Reshaping a minibinder against a UspA domain

The starting design was a 64-residue minibinder that laid its first strand alongside the last strand of its target, a UspA domain-containing protein from the Terrabacteria group, and rested its first helix on the neighbouring surface. All structures and effects on binding described here were computed with a model, not measured.

Target sequence: MFKNILLPYDFENDFSAIPDYLEKVTDEDSVVVIYHVVTENDLAISVKYYNKHKEDIIREKEKKLTPFLRELEKRDIQYKIDVDFGHIKDTILEKITSGDINNGEFDLVIMSNHRVDLNIKHVLGDVTHKIAKRSSVPVLIVK

Starting binder sequence: EPEIEVYFPAETANNRVLRRLMRRMLRFLEEELSESSGGFSKEYRRRLRRMIKRIKRLMKEASQ

Predicted structure:
């Protein structure tokens, strides 16, 4: 079983299949780090037009995760949430390299590549595959 | 029907930790293939077999 899993999460992809795969690759000692990156553009909009601080944005993203967290809790999957700000691809790659402060090095990255909006199916430069090709840790992509 | 792809770091063959992770992934892929009596397409099953064969080849080369 994998022990320290990074799960890059974004709200534009469908993660409904992910809990079942996590259940297959984890055990009671495993921890899933749910990792969301807020883009520089979204940060700028939140600060300028909505007068929010980073802490407000983090709390809002954590609240939006609630349905997904319930699916993990149903399966007794241990998790933590981590939110950073930056460029999506570079920030995720840095996280893979750095590991988790409490749990150390990741032994698996799981990514969803099932977009909710299918209108851009053939857009080159898919961030998921770019991360997978450069990761220092094995990557499982669920499509 | 969800489908999977697996990627490994380029220098996996010389890293004992990464070889252990390859073994865990191999076991997972073999279990996925064995449960395929349900809804997996022939193309997806072939892709799983190719991934399994590639991992086994990498592990064999690393042991030499």

Backbone hydrogen bonds joined binder Glu3, Glu5 and Tyr7 to target Lys143, Ile141 and Val139, respectively. Along the binder's helix, Leu21, Arg24 and Met25 gathered around target Phe2, while Phe28 and Glu32 reached the target helix carrying Tyr21 and Lys24. Each step made one or more swaps in the best binder so far, called the parent.

Step 1 was Phe28Tyr, at a helix position whose ring lay against target Tyr21, Lys24, Val25 and Leu140. The swap was predicted to be very harmful, and the binder could no longer be placed with confidence. Tyrosine adds only a hydroxyl, which suggests that this largely nonpolar patch had no room for a longer, polar-tipped ring.

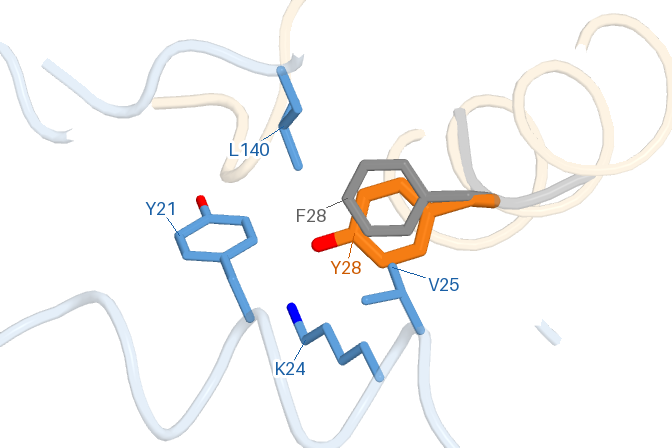
Phe28Tyr laid onto the parent's pose beside target Tyr21, Lys24, Val25 and Leu140, with the old side chain gray, the new one orange and target residues blue. In every panel, a dashed line is a polar contact in that particular model; the discussion ignores those that don't recur across predictions.

Step 2, Phe28Val, replaced the same ring with a short, branched side chain. Computed binding went up sharply, and this design became the parent. Val28 only grazed target Val25, but binder Met25 now reached target Leu140, while binder Arg24 lost its salt bridge to target Asp107. The ring had perhaps crowded the site, and removing it may have let the helix settle more comfortably.

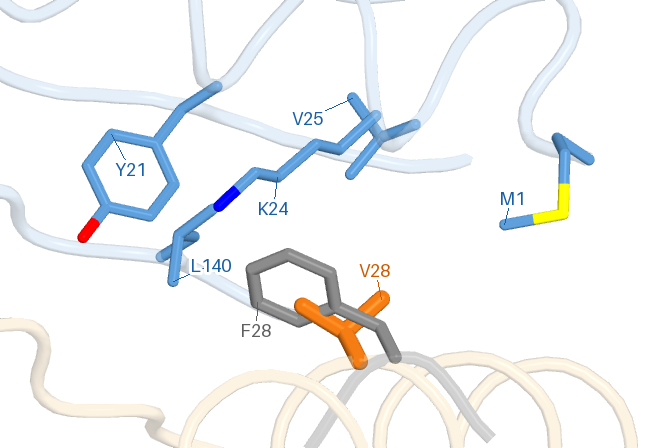
Phe28Val with target Met1, Tyr21, Lys24, Val25 and Leu140.

Step 3 was Glu5Leu/Pro9Ile. On the binder's strand, Glu5 had a hydrogen bond to target His129 and a salt bridge to Lys143, and in the following loop Pro9 nestled against target Ser136, Val137 and Pro138. The modelled interface deteriorated severely, leaving no reliable pose. Leucine cannot make glutamate's polar bonds and isoleucine lacks proline's rigidity, so either swap could have been responsible.

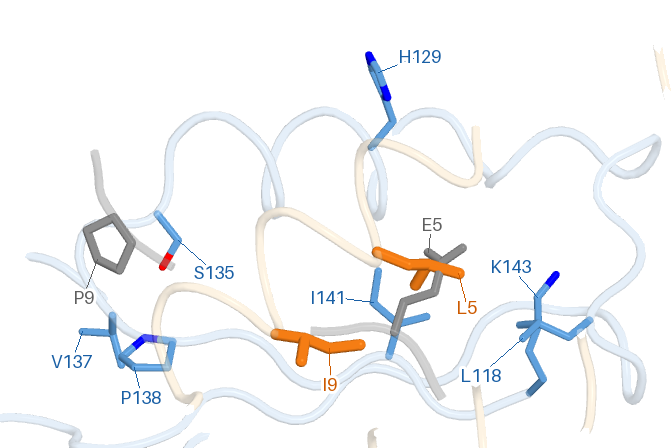
Glu5Leu/Pro9Ile with target residues including His129, Val137, Pro138, Ile141 and Lys143.

Step 4 combined Glu1Asp/Phe8Ile/Glu32Asp. In the parent, Glu1 brushed target Lys143, loop residue Phe8 leaned on target Pro138, and Glu32 on the helix formed a hydrogen bond with target Tyr21 and a salt bridge with Lys24. The set was predicted to diminish binding greatly. No trustworthy placement emerged. The shorter aspartate may have fallen short of Glu32's partners, though its effect was not isolated.

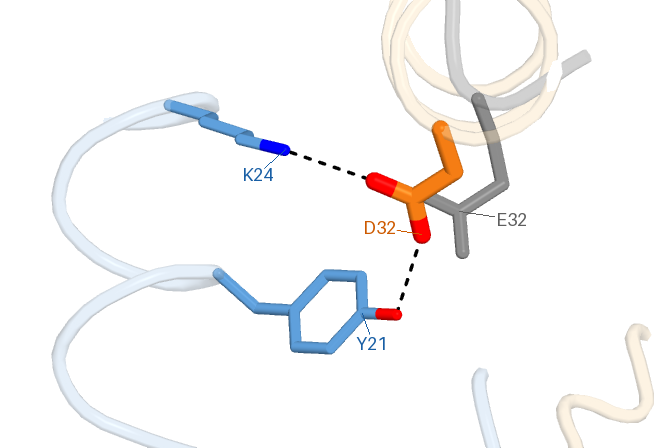
Glu32Asp with target Tyr21 and Lys24.

In step 5, Val6Asp/Leu21His changed a strand residue lightly touching target Val139 and Leu140 and a helix residue seated against target Phe2, Asp107 and Pro138. Computed binding fell steeply, and the binder's position became uncertain. Both swaps put polar groups near nonpolar target residues, and aspartate is also a poor strand former, so there were several plausible causes.

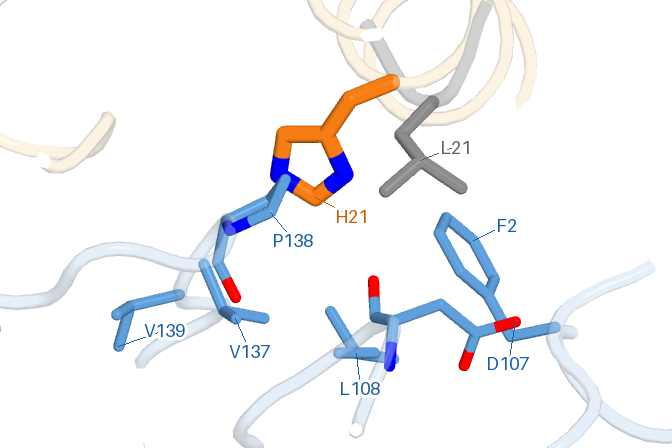
Leu21His laid onto the parent's pose, near target residues including Phe2, Asp107 and Pro138.

Step 6 made the single swap Leu21Arg at that seat on target Phe2, Asp107 and Pro138. It was predicted to be harmful. Arg21 kept those neighbours and even added a salt bridge to target Glu105, and binder Arg24 came to rest on target Met1. The contacts do not explain the loss, although another positive charge one helical turn from Arg24 may have carried a cost.

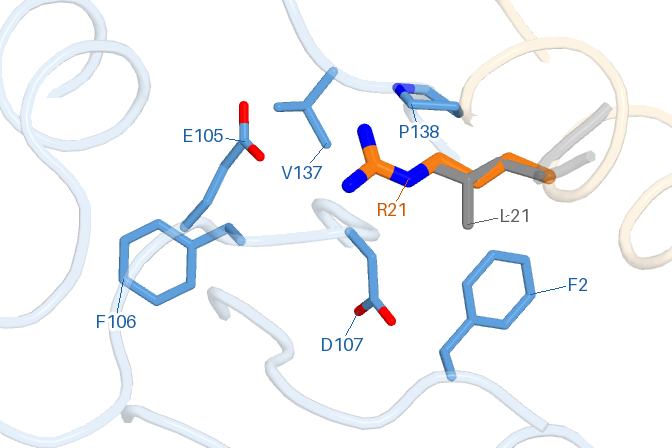
Leu21Arg with target residues including Phe2, Glu105, Asp107 and Pro138.

Step 7, Phe8Ile/Glu32Met, replaced the ring on target Pro138 and the glutamate bonded to target Tyr21 and Lys24. The modelled interface deteriorated. Ile8 made no lasting contact, and Met32 touched Tyr21 and Lys24 without the polar bonds. Elsewhere in the binder, Met22 reached target Pro138, Met25 left target Leu140, and Arg24 traded its hydrogen bond to target Met1 for the salt bridge to Asp107. The missing ring, the missing carboxylate or both probably outweighed the gains.

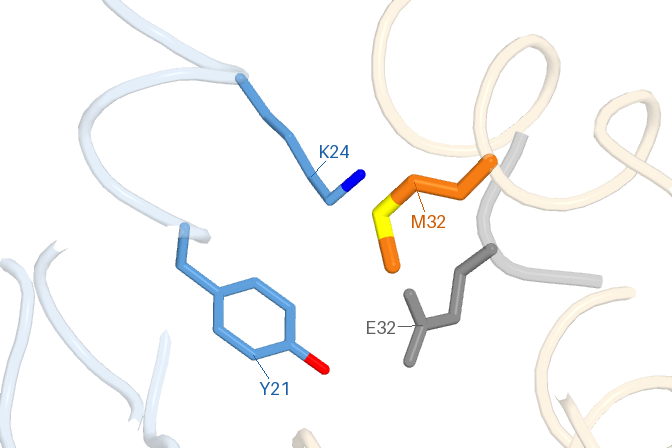
Glu32Met with target Tyr21 and Lys24.

Step 8 was Glu5Trp/Pro9Thr/Met25Gln. Glu5 had engaged target His129 and Lys143, Pro9 the target loop around Val137, and Met25 target Phe2 and Leu140. Together the swaps were predicted to be highly damaging, and the model found no convincing arrangement. As in step 3, Glu5's charge and Pro9's ring vanished together, and a polar glutamine between hydrophobic neighbours may have added to the harm.

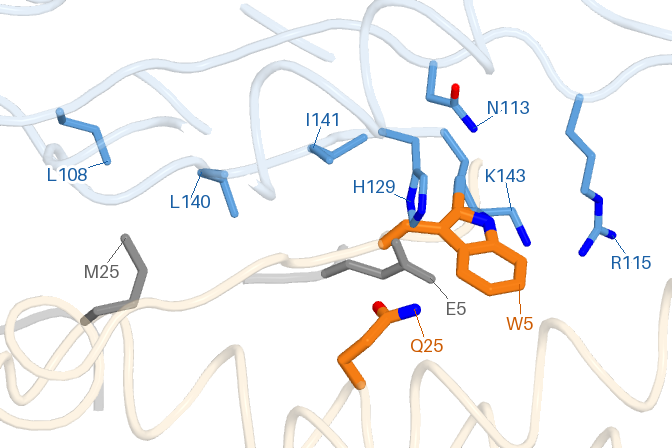
Glu5Trp and Met25Gln with target residues including Leu108, His129, Leu140, Ile141 and Lys143.

Step 9, Asn14Asp, altered a binder loop residue with no persistent target contact. Computed binding went down. Asp14 also stayed clear of the target, and the only contact change was the return of the salt bridge between binder Arg24 and target Asp107. That leaves the result unexplained, though the new charge might have disturbed the loop.

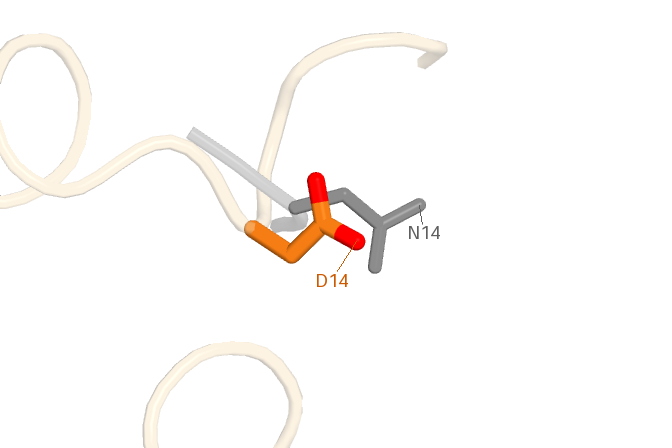
Asn14Asp, with no target residue close enough to be drawn.

Step 10 brought Ile4Val/Glu11Tyr/Arg24Leu. Ile4 pointed from the strand into target Tyr21, Leu140 and Val142, Glu11 had no regular target partner, and Arg24 lay on target Phe2 while hydrogen bonding to the backbone of Met1. The combination was predicted to diminish binding strongly. Val4 lost touch with Val142, Tyr11 skimmed target Ser136, and Leu24 rested on Met1 and Phe2. Looser packing at position 4 was one possible cause, but this step alone could not assign the blame.

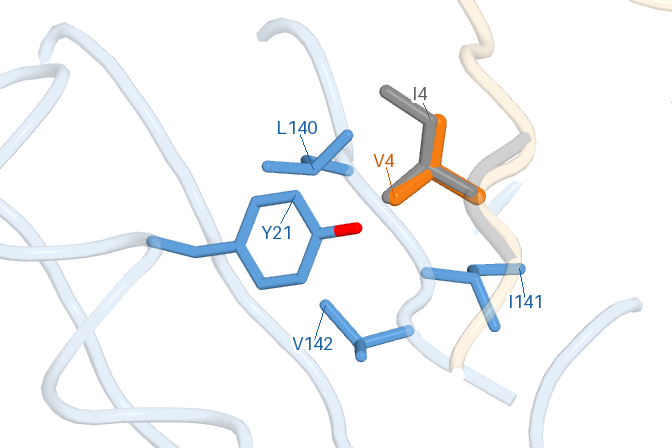
Ile4Val with target Tyr21, Leu140, Ile141 and Val142.

Step 11 was Pro2Ser/Leu18Glu/Glu32His. Pro2 sat against target Ala17 and Tyr21, Leu18 on the helix just reached target Ser136 and Pro138, and Glu32 linked target Tyr21 and Lys24. The modelled interface deteriorated badly. Ser2 made a backbone hydrogen bond to Tyr21 in place of proline's packing, Glu18 had no stable contact, and His32 kept its bond to Tyr21 but had no salt bridge to Lys24. A new hydrogen bond apparently could not repay these combined losses.

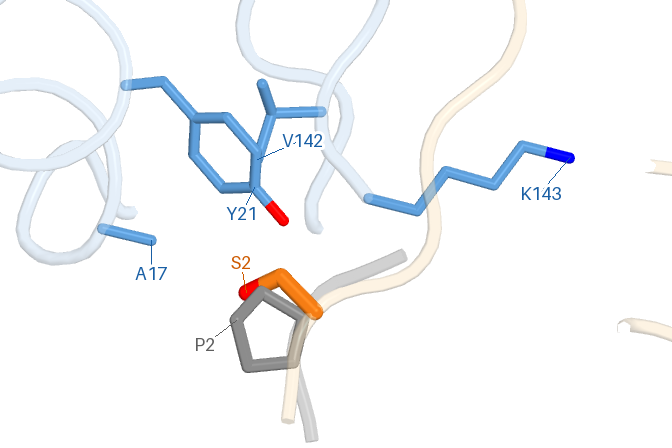
Pro2Ser with target Ala17, Tyr21, Val142 and Lys143.

Step 12 made Ile4Val alone, shortening the side chain lodged among target Tyr21, Leu140 and Val142. Computed binding dropped sharply. Val4 still touched all those residues, and binder Arg24 gained contact with target Met1, so the loss probably lay in how snugly the site was filled. Removing this one carbon was enough to account for a setback like that of step 10.

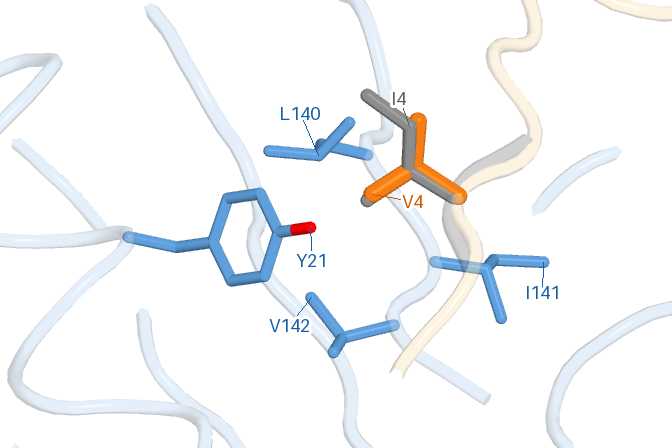
Ile4Val as a single swap, with target Tyr21, Leu140, Ile141 and Val142.

Step 13, Arg24Leu/Ile55Thr, changed the arginine that met target Met1 and Phe2, along with a second-helix residue that had no sustained target contact. The pair was predicted to boost binding and was carried forward in the new parent. Leu24 gave up the hydrogen bond and lay against both Met1 and Phe2, binder Met25 drew away from Phe2, and Thr55 stayed off the interface. Leucine plausibly suits these nonpolar neighbours, although an indirect contribution from Thr55 cannot be excluded.

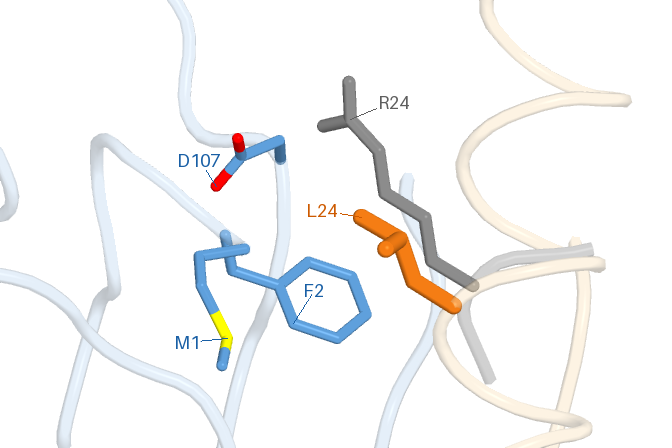
Arg24Leu with target Met1, Phe2 and Asp107.

Step 14 was Glu1His/Tyr7His/Leu21Arg. Glu1 grazed target Lys143, Tyr7 spread from the strand across target His129, Ala132, Lys133 and Ile141, and Leu21 still met target Phe2, Asp107 and Pro138. Computed binding was essentially unchanged, so the parent stayed. His1 and Arg21 kept their predecessors' contacts. His7 held on to Ala132, Ile141 and the backbone bond to Val139 but lost His129 and Lys133, while binder Met25 regained target Phe2. The smaller ring seemingly preserved the core of tyrosine's role.

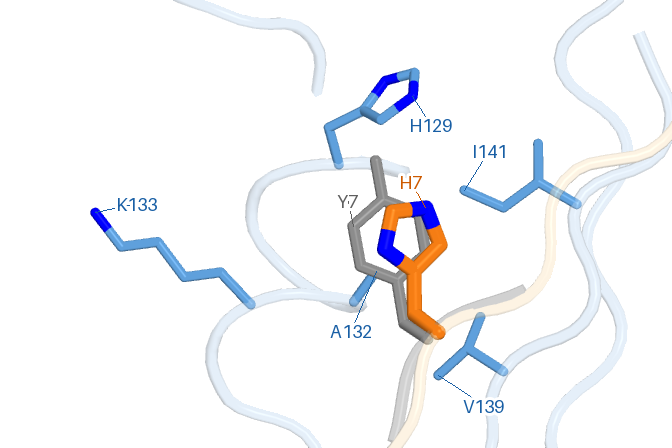
Tyr7His with target His129, Ala132, Lys133, Val139 and Ile141.

Step 15 applied Tyr7His/Leu21Arg to the same strand and helix contacts, leaving Glu1 in place. This was predicted to be tolerated, with no gain, and the parent was kept. The contacts matched those of step 14, so the swap at position 1 seemed to matter little. Arg21 had been unfavorable in step 6; it may have been easier to accommodate once binder Arg24 was gone, or His7 may have offset its cost.

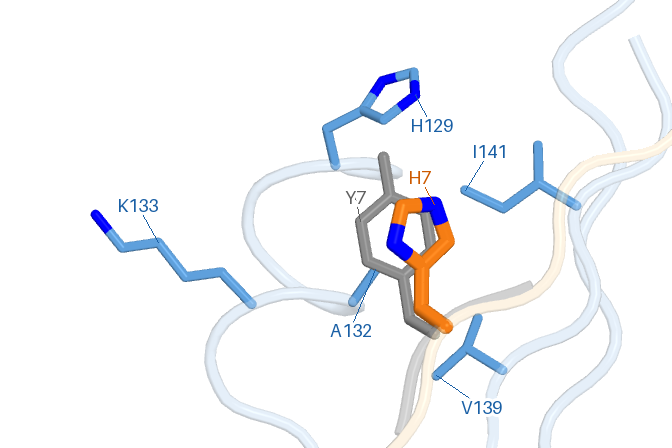
Tyr7His beside target His129, Ala132, Lys133, Val139 and Ile141.

Step 16, Ala13Lys/Ser37Val/Ala62Leu, changed two loop residues and one in the second helix, none in regular contact with the target. The modelled interface improved, and the swaps were kept. The new side chains also stayed off the target, so contacts offer no explanation. An effect on the binder's own shape is possible, but no single swap can be credited.

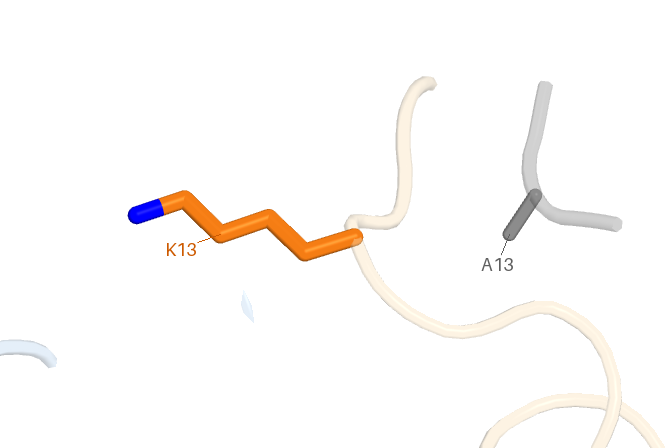
Ala13Lys, with the old binder laid onto the new pose and no target residue close enough to be drawn.

That design was the best overall. It carried Ala13Lys/Arg24Leu/Phe28Val/Ser37Val/Ile55Thr/Ala62Leu, had a confidently modelled interface, and was predicted to bind far better than the start.

Final binder sequence: EPEIEVYFPAETKNNRVLRRLMRLMLRVLEEELSESVGGFSKEYRRRLRRMIKRTKRLMKELSQ

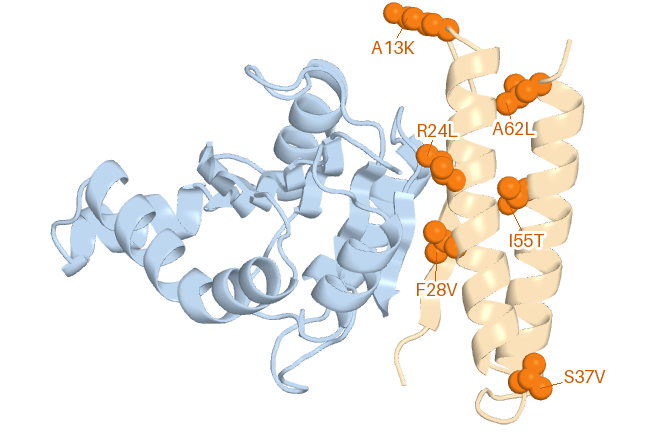
The whole final complex, with the target pale blue, the binder pale orange and side chains that differ from the start shown as orange spheres.

For this target, the predictions favor a binder strand paired with target Val139 to Lys143, with isoleucine at binder position 4 filling the space among target Tyr21, Leu140 and Val142. Position 7 carried a ring over target Ala132 and Ile141, either tyrosine or, alongside Arg21, histidine. The best design also kept Pro2 on target Ala17 and Tyr21, Glu5 between target His129 and Lys143, and Phe8 and Pro9 on target Pro138. Replacing those residues always lowered computed binding, though they were changed only in combinations.

On the helix, the predictions favor moderately sized nonpolar side chains: Leu21 and Leu24 around target Phe2, Met25 on target Leu140, and a small valine at 28. Acidic residues completed the final interface, with binder Glu32 hydrogen bonding to target Tyr21 and binder Glu35 now supplying the salt bridge to Lys24. The predictions argue most clearly against a bulky aromatic at 28, valine at 4 and aspartate at 14, and more tentatively against polar swaps at 6 and 25 or giving up Glu32. An extra salt bridge to target Glu105 or Asp107 was not enough to raise computed binding.